# Editing an antibody Fv against a gammaproteobacterial DNA-binding protein

The target was a DNA-binding protein from Gammaproteobacteria: MQLSSAAVDLPISHSPLLTLAELAKLLSRSPQGLRVSISANTEFGAALRRAKVKMGRRIYFKRTLIYQLIDDSTGR

The starting Fv, numbered sequentially along each chain (VH and VL), was: VH: EVQLEESGGGLVTPGGSLRLSCAASGYTSSSHSMSWVRQTPEKRLEWVAFINSSGSRKSYPDTVKGRFTISRDDAKNTLYLQMSSLQSEDTAMYYCTRRENAMFAYWGRGTTLTVSS VL: QAVVTQESALTTSPGETVTLTCRSSTGAVTAGNFANWVQEKPDHLFTGLIGAAGMRAAGVPVRFSGSLIGGKAALTITGAQTEDEAIYFCALRHNNLWVFGGGTKLTVL

Modelled complex:
Amino acid sequence: MQLSSAAVDLPISHSPLLTLAELAKLLSRSPQGLRVSISANTEFGAALRRAKVKMGRRIYFKRTLIYQLIDDSTGR
Amino acid sequence: EVQLEESGGGLVTPGGSLRLSCAASGYTSSSHSMSWVRQTPEKRLEWVAFINSSGSRKSYPDTVKGRFTISRDDAKNTLYLQMSSLQSEDTAMYYCTRRENAMFAYWGRGTTLTVSS
Amino acid sequence: QAVVTQESALTTSPGETVTLTCRSSTGAVTAGNFANWVQEKPDHLFTGLIGAAGMRAAGVPVRFSGSLIGGKAALTITGAQTEDEAIYFCALRHNNLWVFGGGTKLTVL
């Protein structure tokens, strides 16, 4: 797993939306584990659902809200 | 353009207490998670406290847990660090920093704490 | 507890490409460590440069880029400038705690 070294126009070059697969890589989790988390009655699950965007049959996640979730999750 | 300014540093004897403040300006109204990071005389950076955007979750490394307490007053746009049982190893420049877009985006200019006899 | 290690000092010249690295004692650095890069200039001026996934902060020159190379986080400055002389810190998240590296003093001569 690697960060993009060619992000010339950060944050502009990064898509505002993440696919489930991209989010799984970012959080170091399996796509299946993320699907379970999205459905869970937990604070983490609620935050993921808040970030979720449906575009037709495809599901995406707002990058900025995922970053806020990461920022707010520091600590044990 | 967010600006952060720390204050409250000074000279304290071992065992003493001190409260640091961090005033924020340029905020829109949204809350962000905040941290205190200190730079030792050896120029090492150490994260020492975290508070999430709502204030409901706080965390600390073991080196300061039980002695330091982070808090926030969003009505005053101010972050605090209450420190007690201070020791010489706590001597450092203390910075507040605001997390934004998955980075330590904004930093204050720091306030100095010296703990000596 | 994790120890994050950086080169203590590097020297480069204007126009050259230089890469600073950031290694973890616990193993290979991955995307889940959310590598961050921070620049310190004289008079205690700290500025965020690079965030998670190599995101560059607004206003940071495009010559700065973040990546993962060989199990390390890397900050590459393509075409270094004299104003890039500074101390560069990386930070990695381990067990939901941030650990900073010792910093790299970059000299541009």

None of these binders was made or assayed; all structures and binding effects are predictions.

## VH R99L and VL A53D/M55L

In the starting template, VH R99 formed a salt bridge with target D71. In CDR-L2, the VL A53 backbone hydrogen-bonded to target H14, and VL M55 lay against target Y67. With these edits, the binder was expected to bind more tightly, and it became the template.

VL D53 added a salt bridge to target R63, a hydrogen bond to Y67 and contact with L26. VL L55 touched target H14 and Y67, while VH L99 still rested on D71. The aspartate's new partners plausibly helped, although this design did not separate the edits.

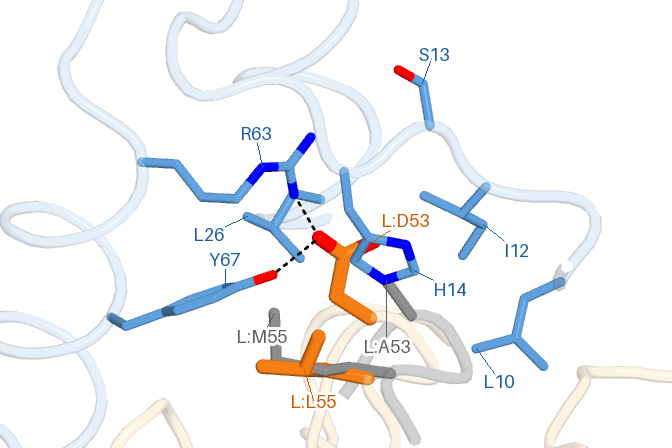
VL A53D/M55L near target H14, L26, R63 and Y67, with old side chains gray, new ones orange and target residues blue. Dashes in these pictures mark polar contacts in a single prediction; the description keeps to bonds found in a majority of the models.

## VH L99K/A102F and VL W98H

In CDR-H3, VH L99 touched target D71, and VH A102 met Y67 and I70 while its backbone bonded to D71. VL W98 hydrogen-bonded to target T74. The edits seemed to leave predicted affinity lower.

VH K99 paired with target D71, but the binder shifted, VH F102 lost the backbone bond and VL H98 had no lasting contact. The phenylalanine may have been too bulky beside the target helix.

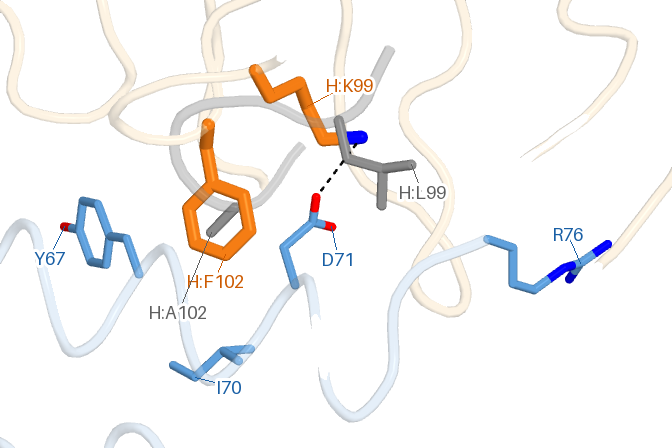
VH L99K/A102F beside target Y67, I70 and D71.

## VH S53V/S59G/N101V

VH S53 hydrogen-bonded to target D72, VH S59 touched G75, and the VH N101 backbone bonded to D71. With these edits in place, the binder was predicted to underperform the template.

VH V101 met target Y67, but the binder moved and those hydrogen bonds disappeared, as did those from VH S33. Removing the hydroxyl that served target D72 probably contributed.

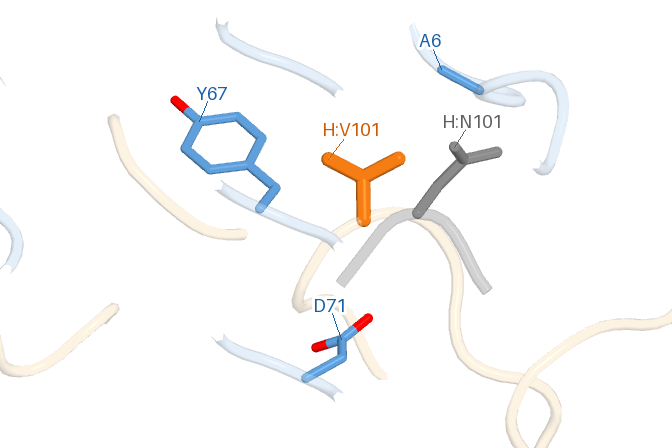
VH N101V with target Y67 and D71.

## VL N96G

VL N96, in CDR-L3, touched target G75 and R76 and shared a backbone hydrogen bond with G75. Once edited, the binder was computed to bind more strongly, and it became the template.

Glycine kept the backbone bond, while VH R57 gained bonds to the target backbone at D72 and T74. Removing the side chain may have let the target's C-terminal tail settle against VH.

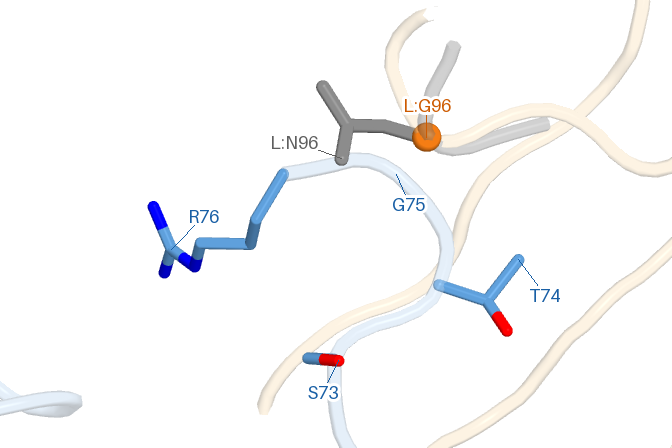
VL N96G beside target S73, T74, G75 and R76.

## VH R57W/N101M and VL G32Y

VH R57 bonded to the backbone of target D72 and T74, while the backbones of VH N101 and VL G32 bonded to target D71 and S28, respectively. With these edits, the binder was expected to bind far less tightly.

No reliable complex emerged, so contacts could not explain the result. Crowding by the new aromatic rings was one possibility.

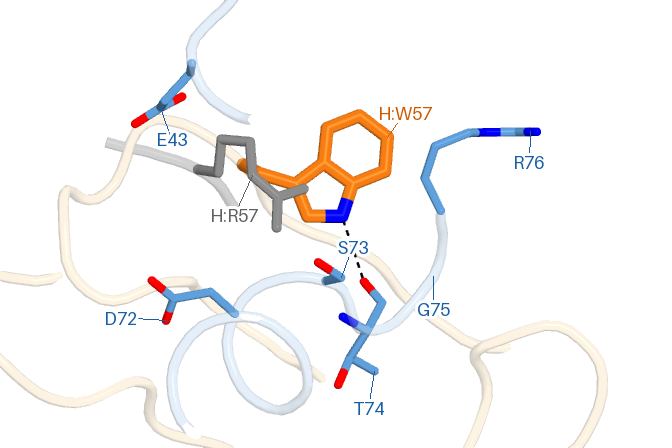
VH R57W with target E43, D72, T74 and R76.

## VL D53E

VL D53 engaged target H14, L26, R63 and Y67. Lengthening it to glutamate appeared to lower the modelled affinity.

The bonds to target R63 and Y67 survived, but the binder shifted, losing its backbone bonds to H14 from this position and to S28 from VL G32. The site seemed sensitive to reach even when charge was conserved.

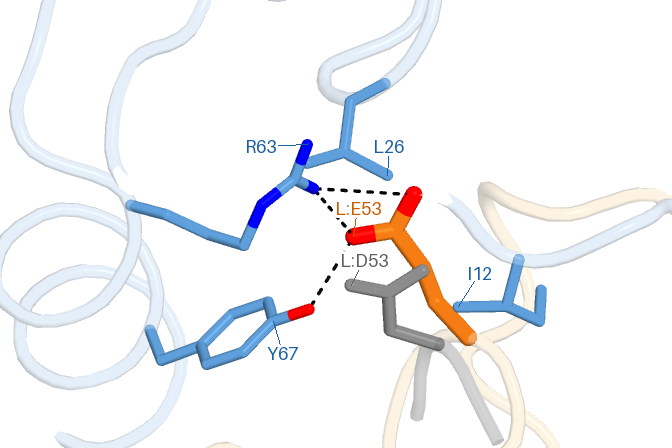
VL D53E near target I12, L26, R63 and Y67, with the old binder laid onto the new pose.

## VL D53A

This edit removed the carboxylate that bonded to target R63 and Y67. With alanine back in place, the binder was predicted to fall far short of the template.

It could not be placed on the target with confidence. This isolated reversal suggested that the aspartate had been important to the first design's gain.

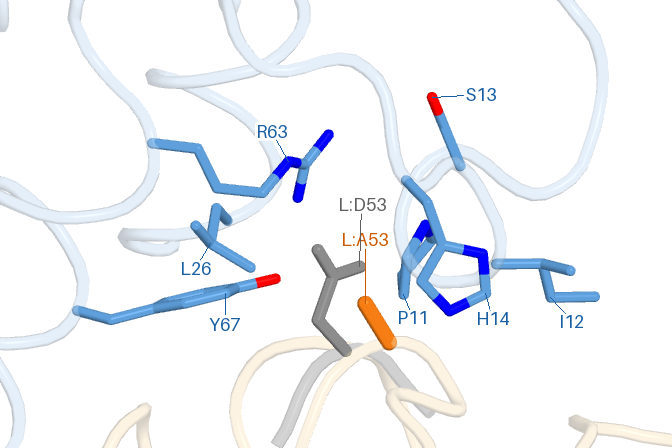
VL D53A with target H14, L26, R63 and Y67.

## VH Y27F/S30G and VL G96A

In CDR-H1, VH Y27 had no stable contact and VH S30 grazed target S5; VL G96 bonded to the backbone of target G75. So edited, the binder was computed to bind much less strongly.

VL A96 kept that bond and pressed against G75, but the binder shifted and VL G32 lost target S28. The added methyl may have displaced the tail, although the VH edits could have acted through loop shape.

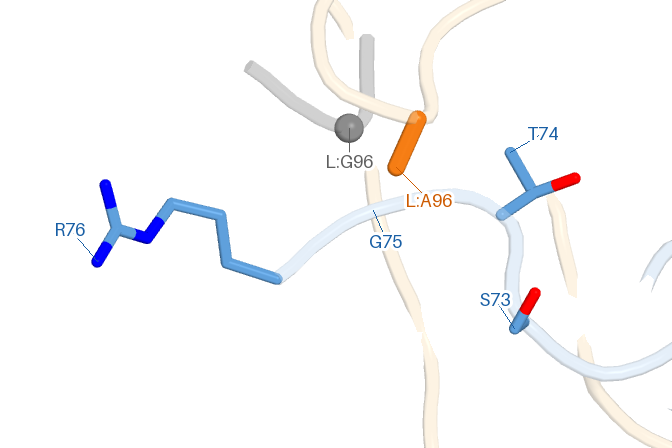
VL G96A beside target T74, G75 and R76.

## VH R57Y

VH R57, in CDR-H2, bonded to the backbone of target D72 and T74 but sat near the similarly charged R76. With tyrosine, the binder was expected to bind less tightly.

The tyrosine lay against target G75 and R76 and bonded to the G75 backbone. Arginine's hydrogen bonds were apparently worth more than relief from charge repulsion.

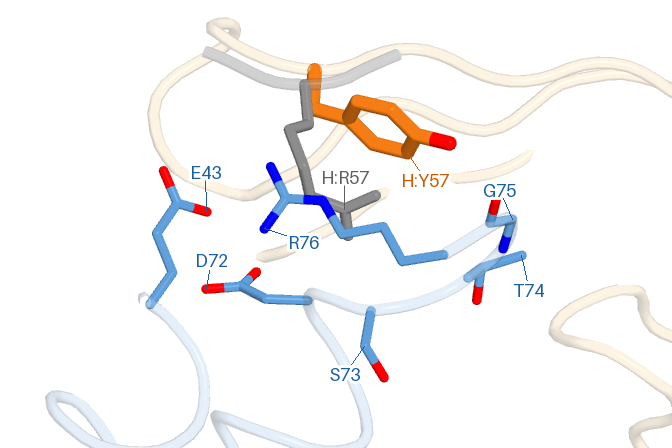
VH R57Y with target D72, T74, G75 and R76.

## VH F50D/S56T/M103Q

VH F50 covered target D71, D72 and T74, whereas VH S56 had no regular partner and VH M103 only brushed D71. The edits seemed to reduce predicted affinity.

VH D50 retained only target T74, which lost contacts with VH W47 and R57. Replacing a broad ring with a negative charge near two target aspartates was a likely cause.

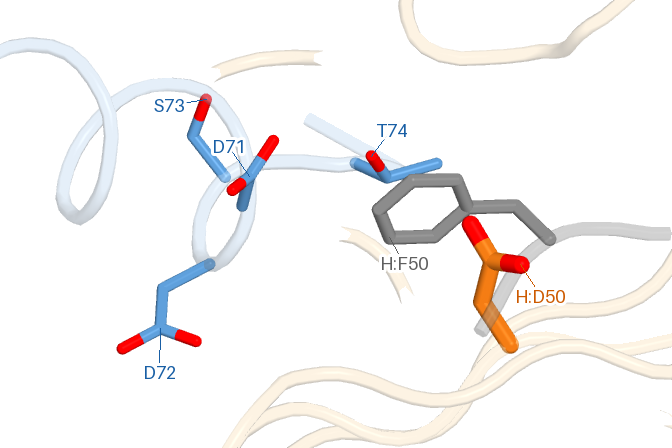
VH F50D beside target D71, D72 and T74.

## VH S33M/E100N and VL N95H

VH S33 hydrogen-bonded to target D71 and D72, the VH E100 backbone bonded to D71, and VL N95 grazed R76. With these edits in place, the binder was predicted to underperform the template by a wide margin.

No dependable binding geometry was found. Methionine may have overfilled the serine's polar site, but no single edit could be blamed.

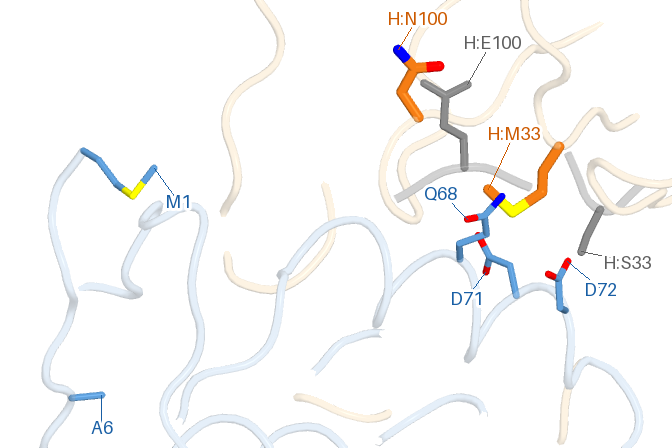
VH S33M/E100N with target Q68, D71 and D72.

## VL T30A

VL T30, in CDR-L1, made only glancing contact with target S28. Edited to alanine, the binder was computed to bind more strongly, and it became the template.

Alanine touched S28 just as lightly, so the contacts did not explain the gain.

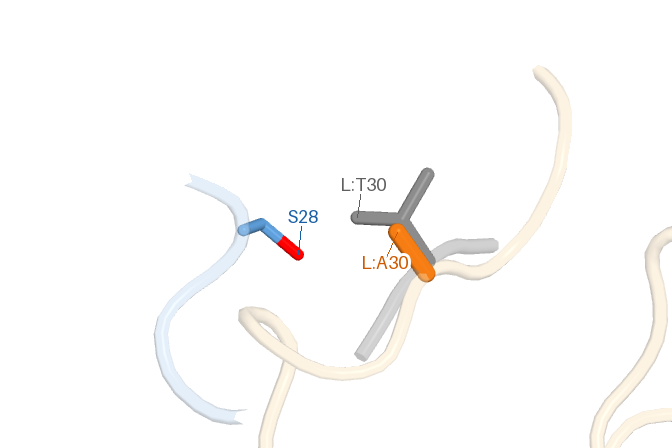
VL T30A beside target S28.

## VH F50L/L99V/Y106F

VH F50 rested on target D72 and T74, and VH L99 on D71; VH Y106 had no persistent contact. With these edits, the binder was expected to bind much less tightly.

VH V99 kept target D71, but VH L50 lost D72 and VH R57 lost its bonds to the target backbone. The smaller side chains may have supported the end of the helix less well.

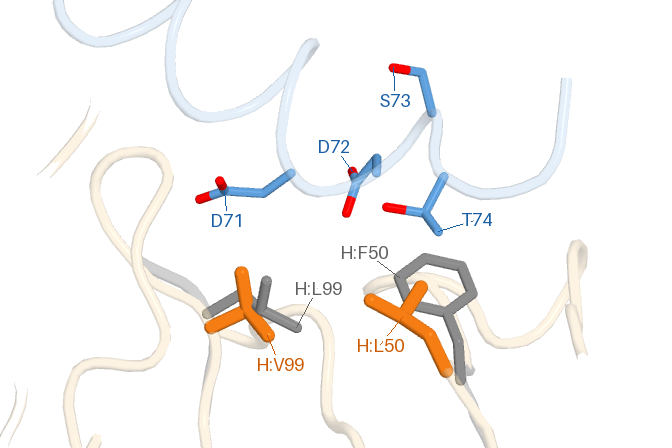
VH F50L/L99V with target D71, D72 and T74.

## VH S30G/N52K and VL A31G

VH S30 lacked a stable contact, VH N52 brushed target D72, and VL A31 lay against target L26. The edits appeared to leave predicted affinity higher, and this design became the template.

VH K52 formed a salt bridge with target E43 and rested on D72. VL G31 made only light contact, but its neighbour VL G32 gained a backbone bond to target L26, while VL W98 released T74. Charge pairing and a more flexible CDR-L1 could each have helped.

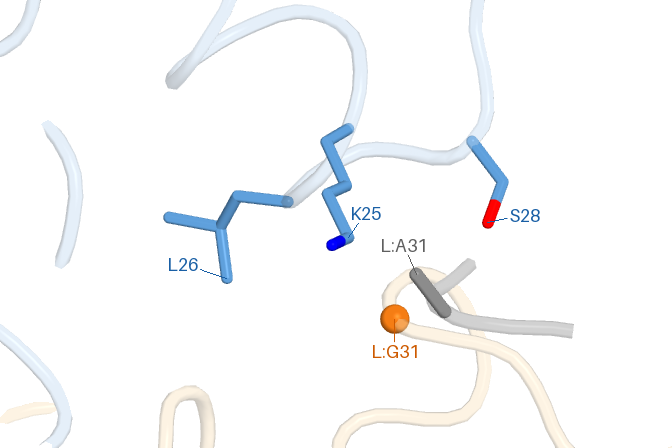
VL A31G beside target K25, L26 and S28.

## VL D53Y

VL D53 still bonded to target H14, R63 and Y67. With tyrosine in place, the binder was predicted to perform far below the template.

The ring met target L26, Y67 and I70 in a shifted complex, but the aspartate's bonds were gone. Extra packing and a bond to the L26 backbone apparently could not replace them.

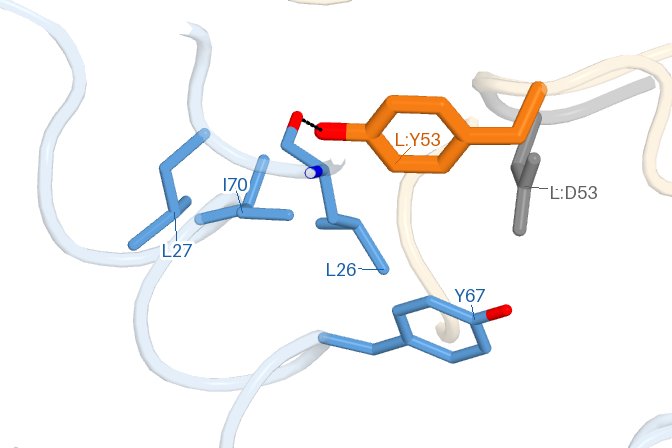
VL D53Y near target L26, L27, Y67 and I70, with the old binder laid onto the new pose.

## VL A30P/L55T/N95Y

VL L55 lay against target H14 and Y67, with a backbone bond to H14. VL A30 and N95 skimmed target S28 and R76, respectively. So edited, the binder was computed to bind less strongly.

VL P30 made fuller contact with target S28, and VL T55 hydrogen-bonded to Y67 but lost H14. Threonine may have been too short to span both partners.

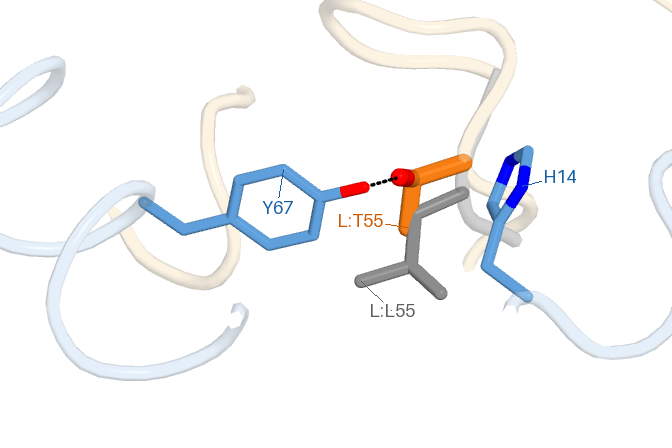
VL L55T with target H14 and Y67.

## VH L99K and VL F34A/R93S

VH L99 touched target D71, VL F34 covered L27 and I70, and VL R93 hydrogen-bonded to S73, T74 and the I70 backbone. The edits seemed to leave modelled affinity much lower.

VH K99 again paired with target D71, but VL A34 scarcely reached I70 and VL S93 had no lasting partner. The lost packing and hydrogen bonds probably outweighed the salt bridge.

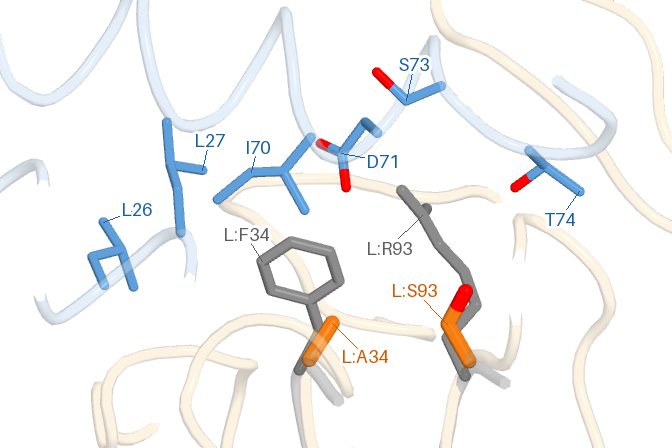
VL F34A/R93S with target L27, I70, S73 and T74.

## VL F34L/D53R/R93Y

VL F34 rested on target L27 and I70, VL D53 paired with R63, and VL R93 bonded to I70, S73 and T74. With these edits, the binder was expected to bind far less tightly.

No trustworthy complex was obtained. Repulsion between VL R53 and target R63 was plausible, although the other edits also replaced well-connected residues.

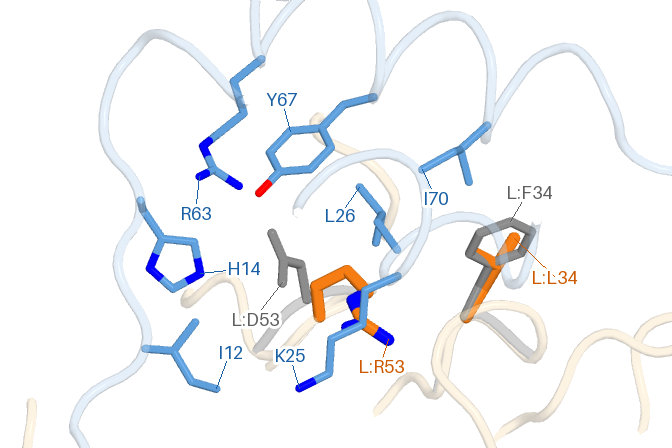
VL F34L/D53R near target L26, R63, Y67 and I70, with the variant laid onto the earlier design's pose.

## The final design

The best design carried VH S30G/N52K/R99L and VL T30A/A31G/A53D/M55L/N96G, and was predicted to bind far more tightly than the starting Fv.

Its sequence was: VH: EVQLEESGGGLVTPGGSLRLSCAASGYTSGSHSMSWVRQTPEKRLEWVAFIKSSGSRKSYPDTVKGRFTISRDDAKNTLYLQMSSLQSEDTAMYYCTRLENAMFAYWGRGTTLTVSS VL: QAVVTQESALTTSPGETVTLTCRSSTGAVAGGNFANWVQEKPDHLFTGLIGADGLRAAGVPVRFSGSLIGGKAALTITGAQTEDEAIYFCALRHNGLWVFGGGTKLTVL

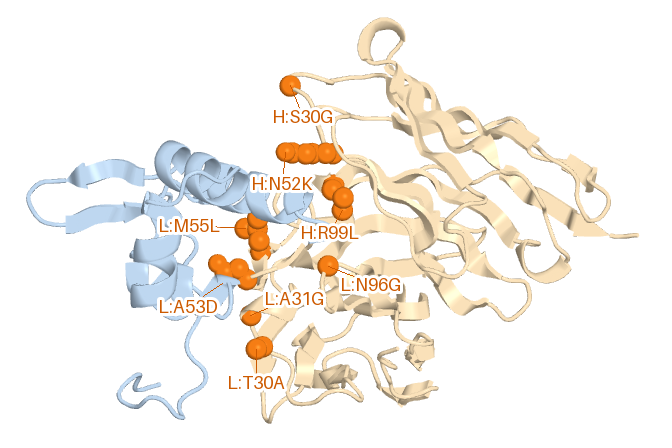
The final complex, with the target pale blue, the binder pale orange and side chains that differ from the start as orange spheres.

## What the predictions favored

The predictions favored a binder that held the target helix around Y67 to D72, the tail beyond it and the patch around L26. The clearest preference was for aspartate at VL 53, facing target R63 and Y67; glutamate, alanine and tyrosine each did worse as single edits. Single edits also favored arginine over tyrosine at VH 57, glycine over asparagine at VL 96 and, for unclear reasons, alanine over threonine at VL 30.

Combined edits gave less certain support to serines at VH 33 and 53 and alanine at VH 102, around target D71 and D72, and to lysine at VH 52, opposite E43. They likewise pointed to phenylalanines at VH 50 and VL 34 and leucines at VH 99 and VL 55 for packing, and to arginine at VL 93 for hydrogen bonds at the helix end.

The predictions disfavored designs that added bulk where the binder's backbone met the target, trimmed the aromatic contacts, or placed an acid beside target D71 and D72. A new salt bridge or contact was often insufficient when existing hydrogen bonds were lost.